# A nanobody at the helices and strand of a SnoaL-like protein

The target is a SnoaL-like domain-containing protein: MNTIKEKLDDLNQLVLSGKLMEAFEKYYHNDVQMQENANAPTVGKEANRLRELEFLGNITEFRGASVHGVATDENISFVVWRYDYTHKEWGVRNYLQVSVQHWKDGLIAKEHFFYGN

The binder starts as this nanobody: EVQLVESGGGLVKPGGSLRLSCAASGFTMGFGIMAWFRQAPGKEREFVSAINLLDITDYADSVKGRFTISRDNAKNSLYLQMNSLRAEDTAVYYCAAVRRLLLLDVDEDDVDYWGQGTLVTVSS

The two are predicted to dock like this:
Amino acid sequence: MNTIKEKLDDLNQLVLSGKLMEAFEKYYHNDVQMQENANAPTVGKEANRLRELEFLGNITEFRGASVHGVATDENISFVVWRYDYTHKEWGVRNYLQVSVQHWKDGLIAKEHFFYGN
Amino acid sequence: EVQLVESGGGLVKPGGSLRLSCAASGFTMGFGIMAWFRQAPGKEREFVSAINLLDITDYADSVKGRFTISRDNAKNSLYLQMNSLRAEDTAVYYCAAVRRLLLLDVDEDDVDYWGQGTLVTVSS
Repeated sequence: MNTIKEKLDDLNQLVLSGKLMEAFEKYYHNDVQMQENANAPTVGKEANRLRELEFLGNITEFRGASVHGVATDENISFVVWRYDYTHKEWGVRNYLQVSVQHWKDGLIAKEHFFYGN
Repeated sequence: EVQLVESGGGLVKPGGSLRLSCAASGFTMGFGIMAWFRQAPGKEREFVSAINLLDITDYADSVKGRFTISRDNAKNSLYLQMNSLRAEDTAVYYCAAVRRLLLLDVDEDDVDYWGQGTLVTVSS
């Protein structure tokens, strides 16, 4: 049985290699809630899958993603990401993001993204 | 610096097979659309095949069913398996990278990086 740290390491490697949707399918709960800052969460894996696909389809230029820090505790993890891309609606984005992930039964049940403007 | 280096071209008889490879450096292949283009002598460069971040593929009508695009993100390499080759497939084949992630409608002007090309000759 893999620890949360081992699962998170695999998840992060999938994302870093461009397999973001594979990481999503492998490690996220069917009831997952995903929330950005203070906005209302998006509930459910199907709704979040569509949201992720819409985001990816709106990338007009991708310049990089990197992990700047990782921490884990009992059933929670924290990953600091740097993203650099141009989005059709949002323009040029180059920022740090913290992903806070709550794990249940070896899968992410909630993920909360924090970032400034 | 981004470099795309093709290999695997050569002389083959009609009906034969070849596998082209493209090794990338300075570019993470999983974070882009990878494509193959080709240019026959005296013709404009034309689209052959593309693969996006989700491994969804597209093919020019002239190669559907005969060519297969694939990639290996761990090796940062793109491949084109060419079967049932015809004289009309004779061309210089180019590896191409586009920094979009999903939309496979790629024309020549969308390409951010080109390889040097590898020659495929199909003749008796």

Let's begin with the site, numbering each chain sequentially rather than by an antibody scheme. On the target, one helix ends in Val15, Leu16 and Ser17, and the chain turns through Gly18 and Lys19 into a second helix at Leu20 and Met21. Nearby, another helix carries Leu56 and Gly57 and leads through Ile59 into a strand running from Thr60 to Arg63.

Now the binder. Its Phe31, in CDR1, sits between the target's first helix and that strand. Its Leu54, in CDR2, rests against target Met21, and its framework residue Asn73 hydrogen-bonds to the backbone of target Ser17. CDR3, from Arg99 to Leu102, follows the strand and the helix before it.

All effects on binding here are estimated from modeled structures, and none has been tested by experiment. Each variant is made from the best design so far and compared with it.

## Position 58 in CDR2

We start with binder Asp58→Lys, and predicted binding is essentially unchanged. Neither side chain makes a lasting contact with the target, which probably explains why reversing the charge matters so little. Elsewhere, binder Phe31 picks up a contact with target Leu20, with no evident benefit. We keep the starting design.

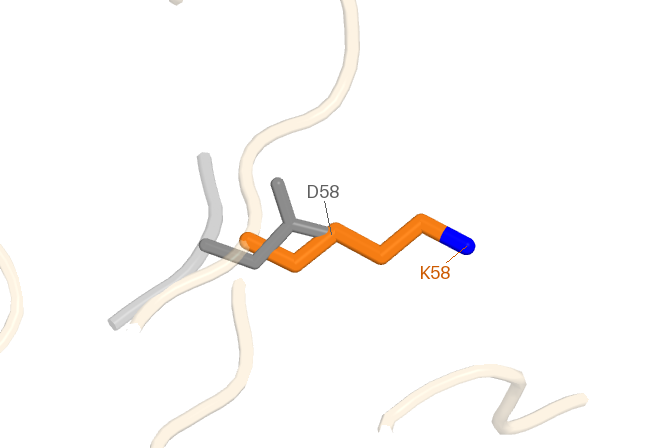
Binder Asp58→Lys, with the old side chain gray and the new one orange; target residues are blue in these close-ups, though none is near enough to appear here. Dashes in these pictures mark polar contacts in a single prediction; a bond that most other predictions lack is treated as absent in the text.

## CDR1 at the turn, CDR3 along the strand

Next comes Gly30→Leu in the binder's CDR1, which ranks far worse. The glycine only grazes target Ser17 and Gly18, and with leucine the nanobody cannot be placed reliably on the target. There may be no room for a side chain so close to the turn, or the loop may need a backbone shape that glycine adopts easily.

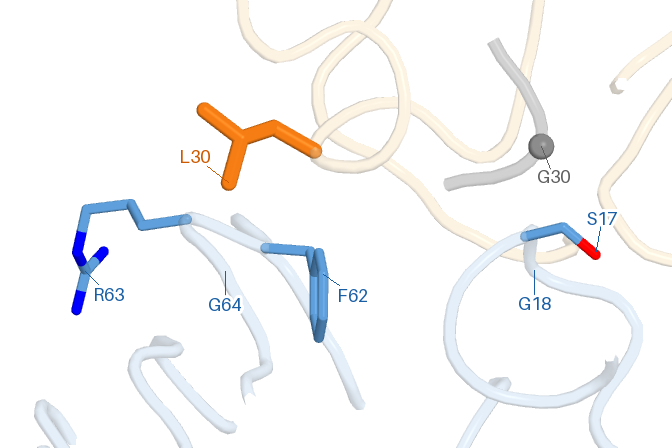
Binder Gly30→Leu, overlaid on the earlier pose, with target Ser17, Gly18, Phe62 and Arg63.

One residue along, Phe31→Asp greatly reduces predicted binding. The binder's phenyl ring lies against target Val15, Leu16, Gly18 and Phe62, whereas the aspartate variant yields no trustworthy complex. A short, charged side chain would leave this largely nonpolar patch uncovered and would be costly to strip of water, which is the likely problem.

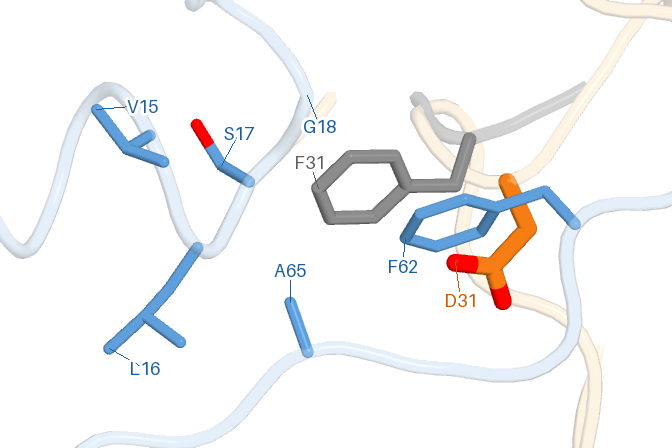
Binder Phe31→Asp, overlaid on the earlier pose, with target Val15 through Gly18 and Phe62.

Over in CDR3, the Arg99→Tyr variant ranks far worse. Binder Arg99 lies against target Glu61 and forms a salt bridge with it, while its backbone hydrogen-bonds to the backbone of target Phe62. With tyrosine, the binder's position becomes uncertain. Losing the positive charge is a reasonable suspect, although the shape changes too.

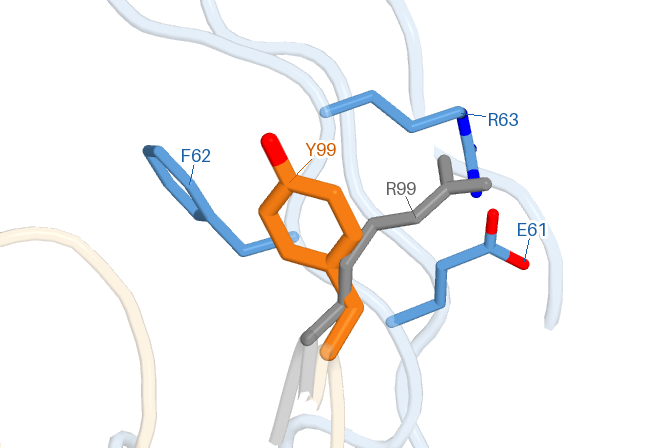
Binder Arg99→Tyr, overlaid on the earlier pose, beside target Glu61, Phe62 and Arg63.

Back in CDR1, Phe31→Leu ranks far below the starting design. No dependable pose emerges, so we cannot see what becomes of the ring's contacts. Leucine is nonpolar too, which suggests that hydrophobicity alone is insufficient: reaching from target Val15 across to Phe62 may take a broad, flat side chain.

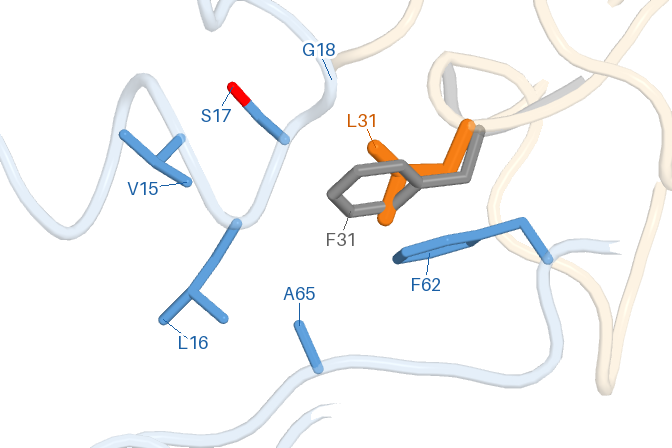
Binder Phe31→Leu among target Val15 through Gly18 and Phe62.

With binder Arg99→Ser, predicted binding is sharply reduced, and the complex has no convincing arrangement. Serine is polar, but it is short and neutral. It cannot form arginine's salt bridge with target Glu61, and it presumably gives up much of the packing as well.

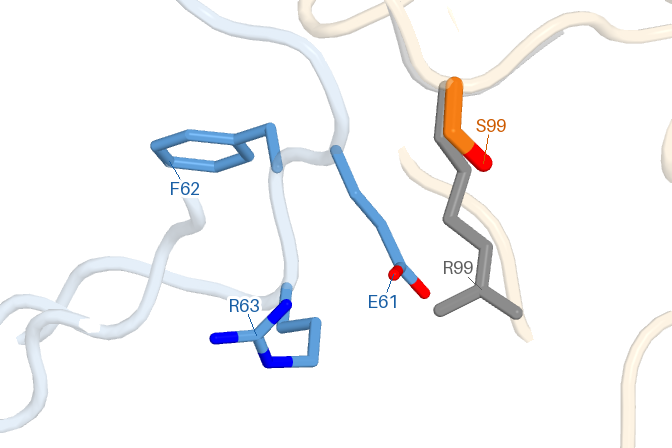
Binder Arg99→Ser beside target Glu61, Phe62 and Arg63.

At the same position, Arg99→Ile also ranks far worse and leaves the pose unresolved. Isoleucine offers nonpolar bulk, but nothing to pair with the carboxylate of target Glu61. Aromatic, small polar and branched replacements have now fared alike, which points toward something they all lack: a positive charge on a long, flexible arm.

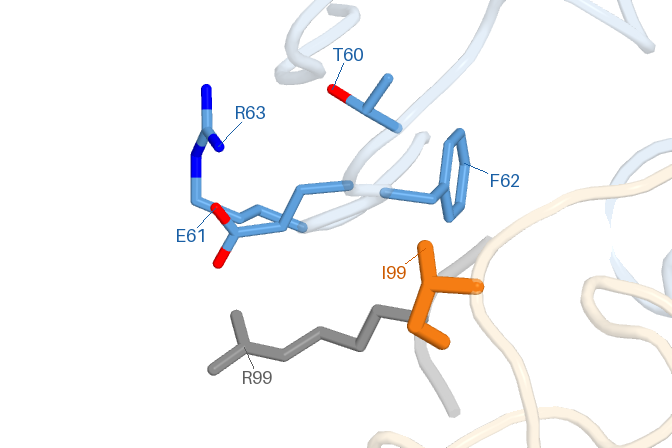
Binder Arg99→Ile beside the target strand from Thr60 to Arg63.

What about its neighbor? Binder Arg100→Tyr greatly reduces predicted binding. This arginine leans against target Thr60 and has no salt bridge to the target, yet the tyrosine variant cannot be positioned with any certainty. That modest contact does not explain so large a loss.

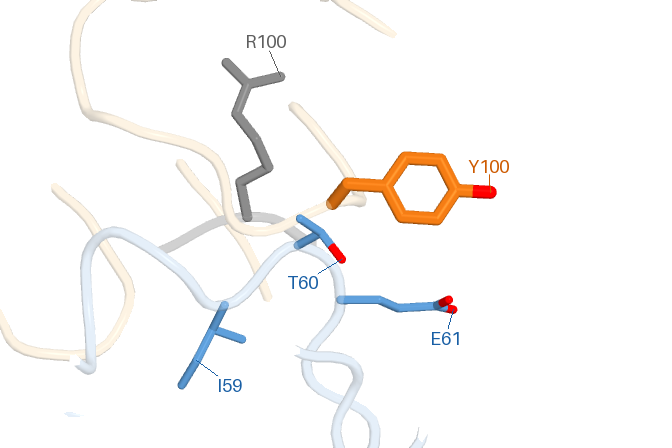
Binder Arg100→Tyr with target Ile59, Thr60 and Glu61.

## Around target Gly18 and Leu56

Now take Leu53→Met in the binder's CDR2, which ranks far better. Leucine only brushes target Gly18 and Leu56, while methionine settles against both. Methionine is similarly nonpolar, but it is unbranched and reaches farther, so it probably fills a space over the glycine that leucine's forked end cannot. This becomes the best design so far, and Met53 is carried forward.

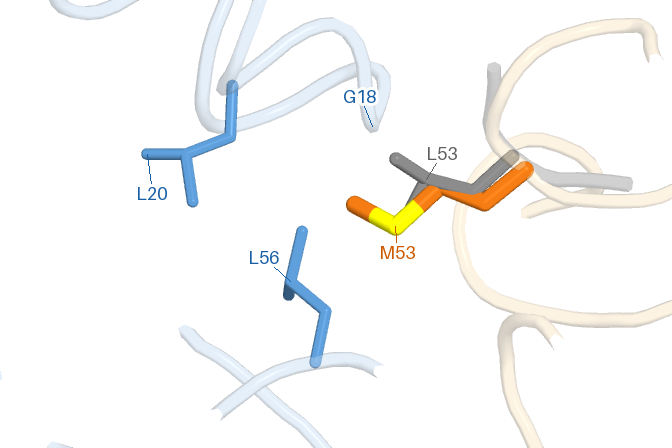
Binder Leu53→Met with target Gly18, Leu20 and Leu56.

On that background, Leu102→Tyr in CDR3 ranks far worse. Binder Leu102 nestles against Leu56 and Gly57 on the target helix, and the tyrosine variant finds no well-defined placement. A long, rigid ring may be a poor match for the surface that leucine covers.

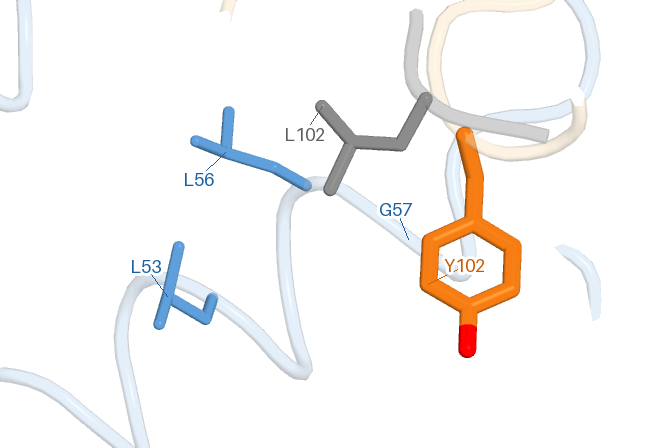
Binder Leu102→Tyr, overlaid on the earlier pose, with the target's Leu53, Leu56 and Gly57.

With Phe31→Trp in CDR1, predicted binding is improved. Like phenylalanine, tryptophan lies against target Val15, Gly18 and Phe62. Packing against target Leu16 drops away, but hydrogen bonding appears to the backbone of Val15 and Leu16. Elsewhere, binder Leu101 gains a contact with target Leu56.

Why might this help? Backbone carbonyls at the end of a helix often lack partners, and tryptophan can offer them its ring NH while keeping the aromatic face that aspartate and leucine lack. The best design so far now carries Leu53→Met/Phe31→Trp.

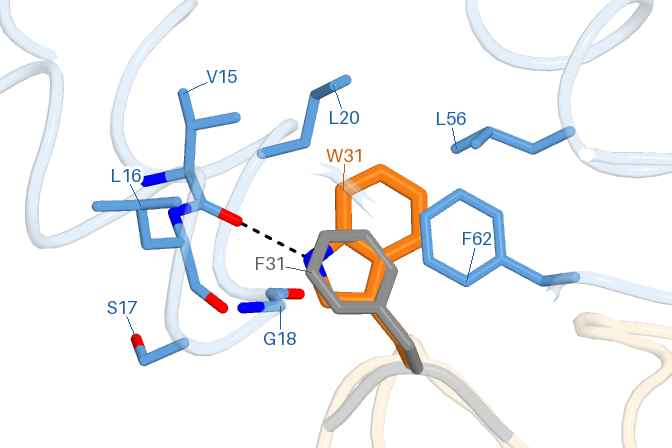
Binder Phe31→Trp with target Val15 through Gly18, Leu20, Leu56 and Phe62.

## CDR3 across the strand and helix

The binder substitution Arg100→Gly ranks worse than that design. Where arginine rests on target Thr60, glycine makes only glancing contact with Ile59, Thr60 and Glu61. Lost packing and a looser loop could both contribute. Since tyrosine also ranks poorly here, on the starting design, bulk alone seems no substitute for arginine.

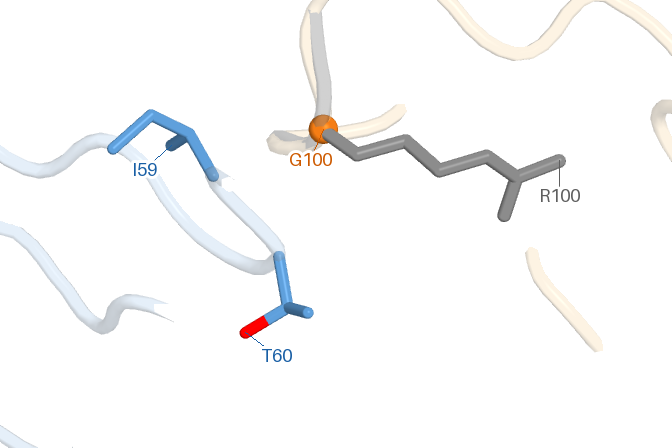
Binder Arg100→Gly with target Ile59 and Thr60.

Here is Leu102→Tyr again, now with Trp31 in the binder, and predicted binding is greatly reduced. This time we have a pose to read. Tyrosine still meets target Gly57, but it loses leucine's packing against Leu56. That supports the idea of a shape mismatch, and shows that a larger side chain need not make better contact.

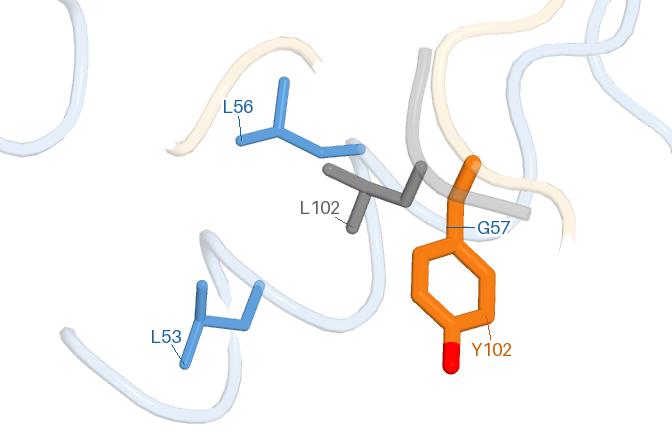
Binder Leu102→Tyr beside the target's Leu53, Leu56 and Gly57.

Repeated on the binder carrying Met53 and Trp31, Arg99→Tyr ranks far worse. Notice what survives: tyrosine still lies against target Glu61, and the backbone hydrogen bond to target Phe62 remains. The salt bridge is what disappears. This is our clearest indication that charge matters here, and it fits the serine and isoleucine results too.

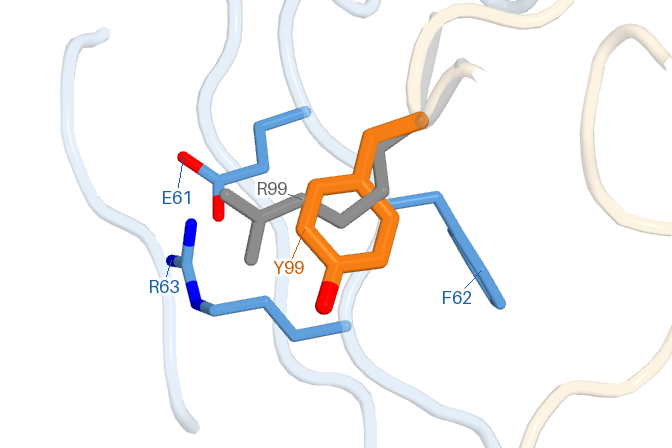
Binder Arg99→Tyr with target Glu61, Phe62 and Arg63.

Binder Leu102→Gln brings a steep reduction in predicted binding. The variant has no reliable pose, so we have to reason from chemistry. Glutamine is near leucine in size, but would bring a polar amide up to target Leu56 and Gly57. Taken with tyrosine, it suggests that this spot prefers a compact, nonpolar side chain.

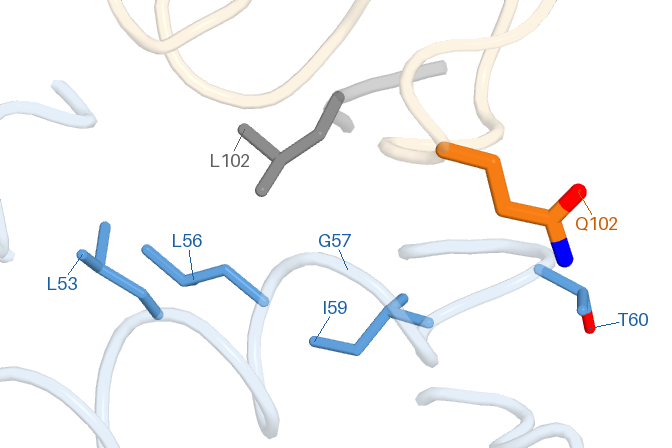
Binder Leu102→Gln with the target's Leu53, Leu56, Gly57, Ile59 and Thr60.

## CDR1 beside target Ser17

We return to binder Gly30→Leu, this time next to Trp31, and it ranks far worse. Glycine's light contact with target Ser17 and Gly18 again gives way to an uncertain complex. The contacts alone do not account for this, but the same result on two backgrounds is consistent with a need for glycine's small size or backbone freedom.

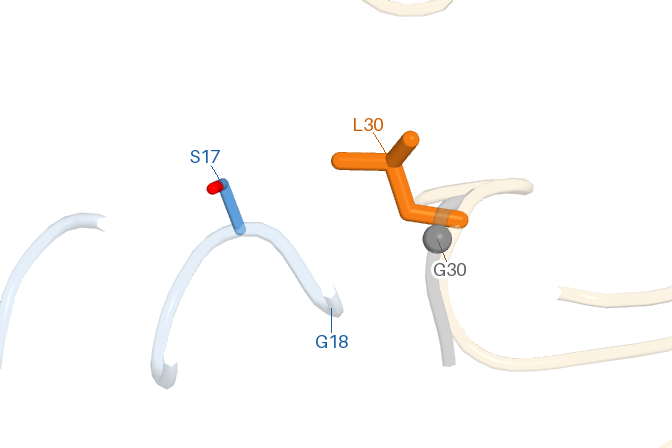
Binder Gly30→Leu beside target Ser17 and Gly18.

## The whole interface

The best design overall carries Phe31→Trp/Leu53→Met. It ranks far better than the start, and its interface is predicted with confidence.

Here is its sequence: EVQLVESGGGLVKPGGSLRLSCAASGFTMGWGIMAWFRQAPGKEREFVSAINMLDITDYADSVKGRFTISRDNAKNSLYLQMNSLRAEDTAVYYCAAVRRLLLLDVDEDDVDYWGQGTLVTVSS

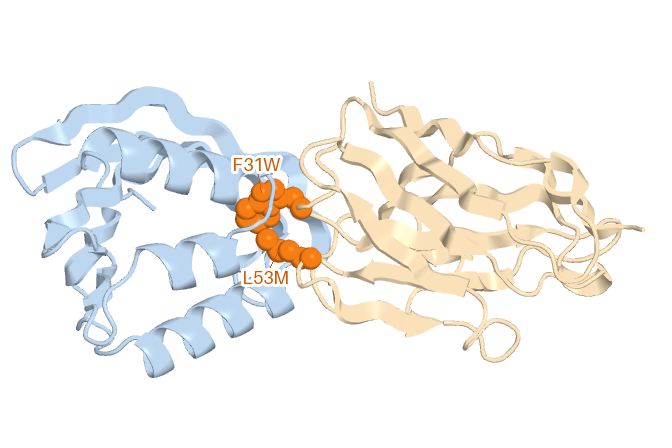
The final complex, with the target pale blue, the binder pale orange and the side chains from Phe31→Trp/Leu53→Met as orange spheres.

So what does this target want from a binder? Around its turn at Gly18, the predictions favor a large aromatic at binder position 31, best of all tryptophan with its hydrogen bonding to the target backbone, and a flexible, nonpolar methionine at position 53. Binder Thr28 and Asn73 meet target Ser17, and binder Leu54 covers target Met21, though no variant tests those positions.

Along CDR3, the predictions favor a positive Arg99 paired with target Glu61, Arg100 against target Thr60, and a compact, nonpolar Leu102 on target Leu56 and Gly57. Binder Leu101, also never varied, lies against target Leu56, Ile59 and Phe62.

They argue against removing the binder's charge at 99, giving up the ring at 31, placing tyrosine or glycine at 100, or making 102 bulky or polar. They also favor keeping glycine at 30 over a bulky leucine, even though that glycine hardly meets the target at all.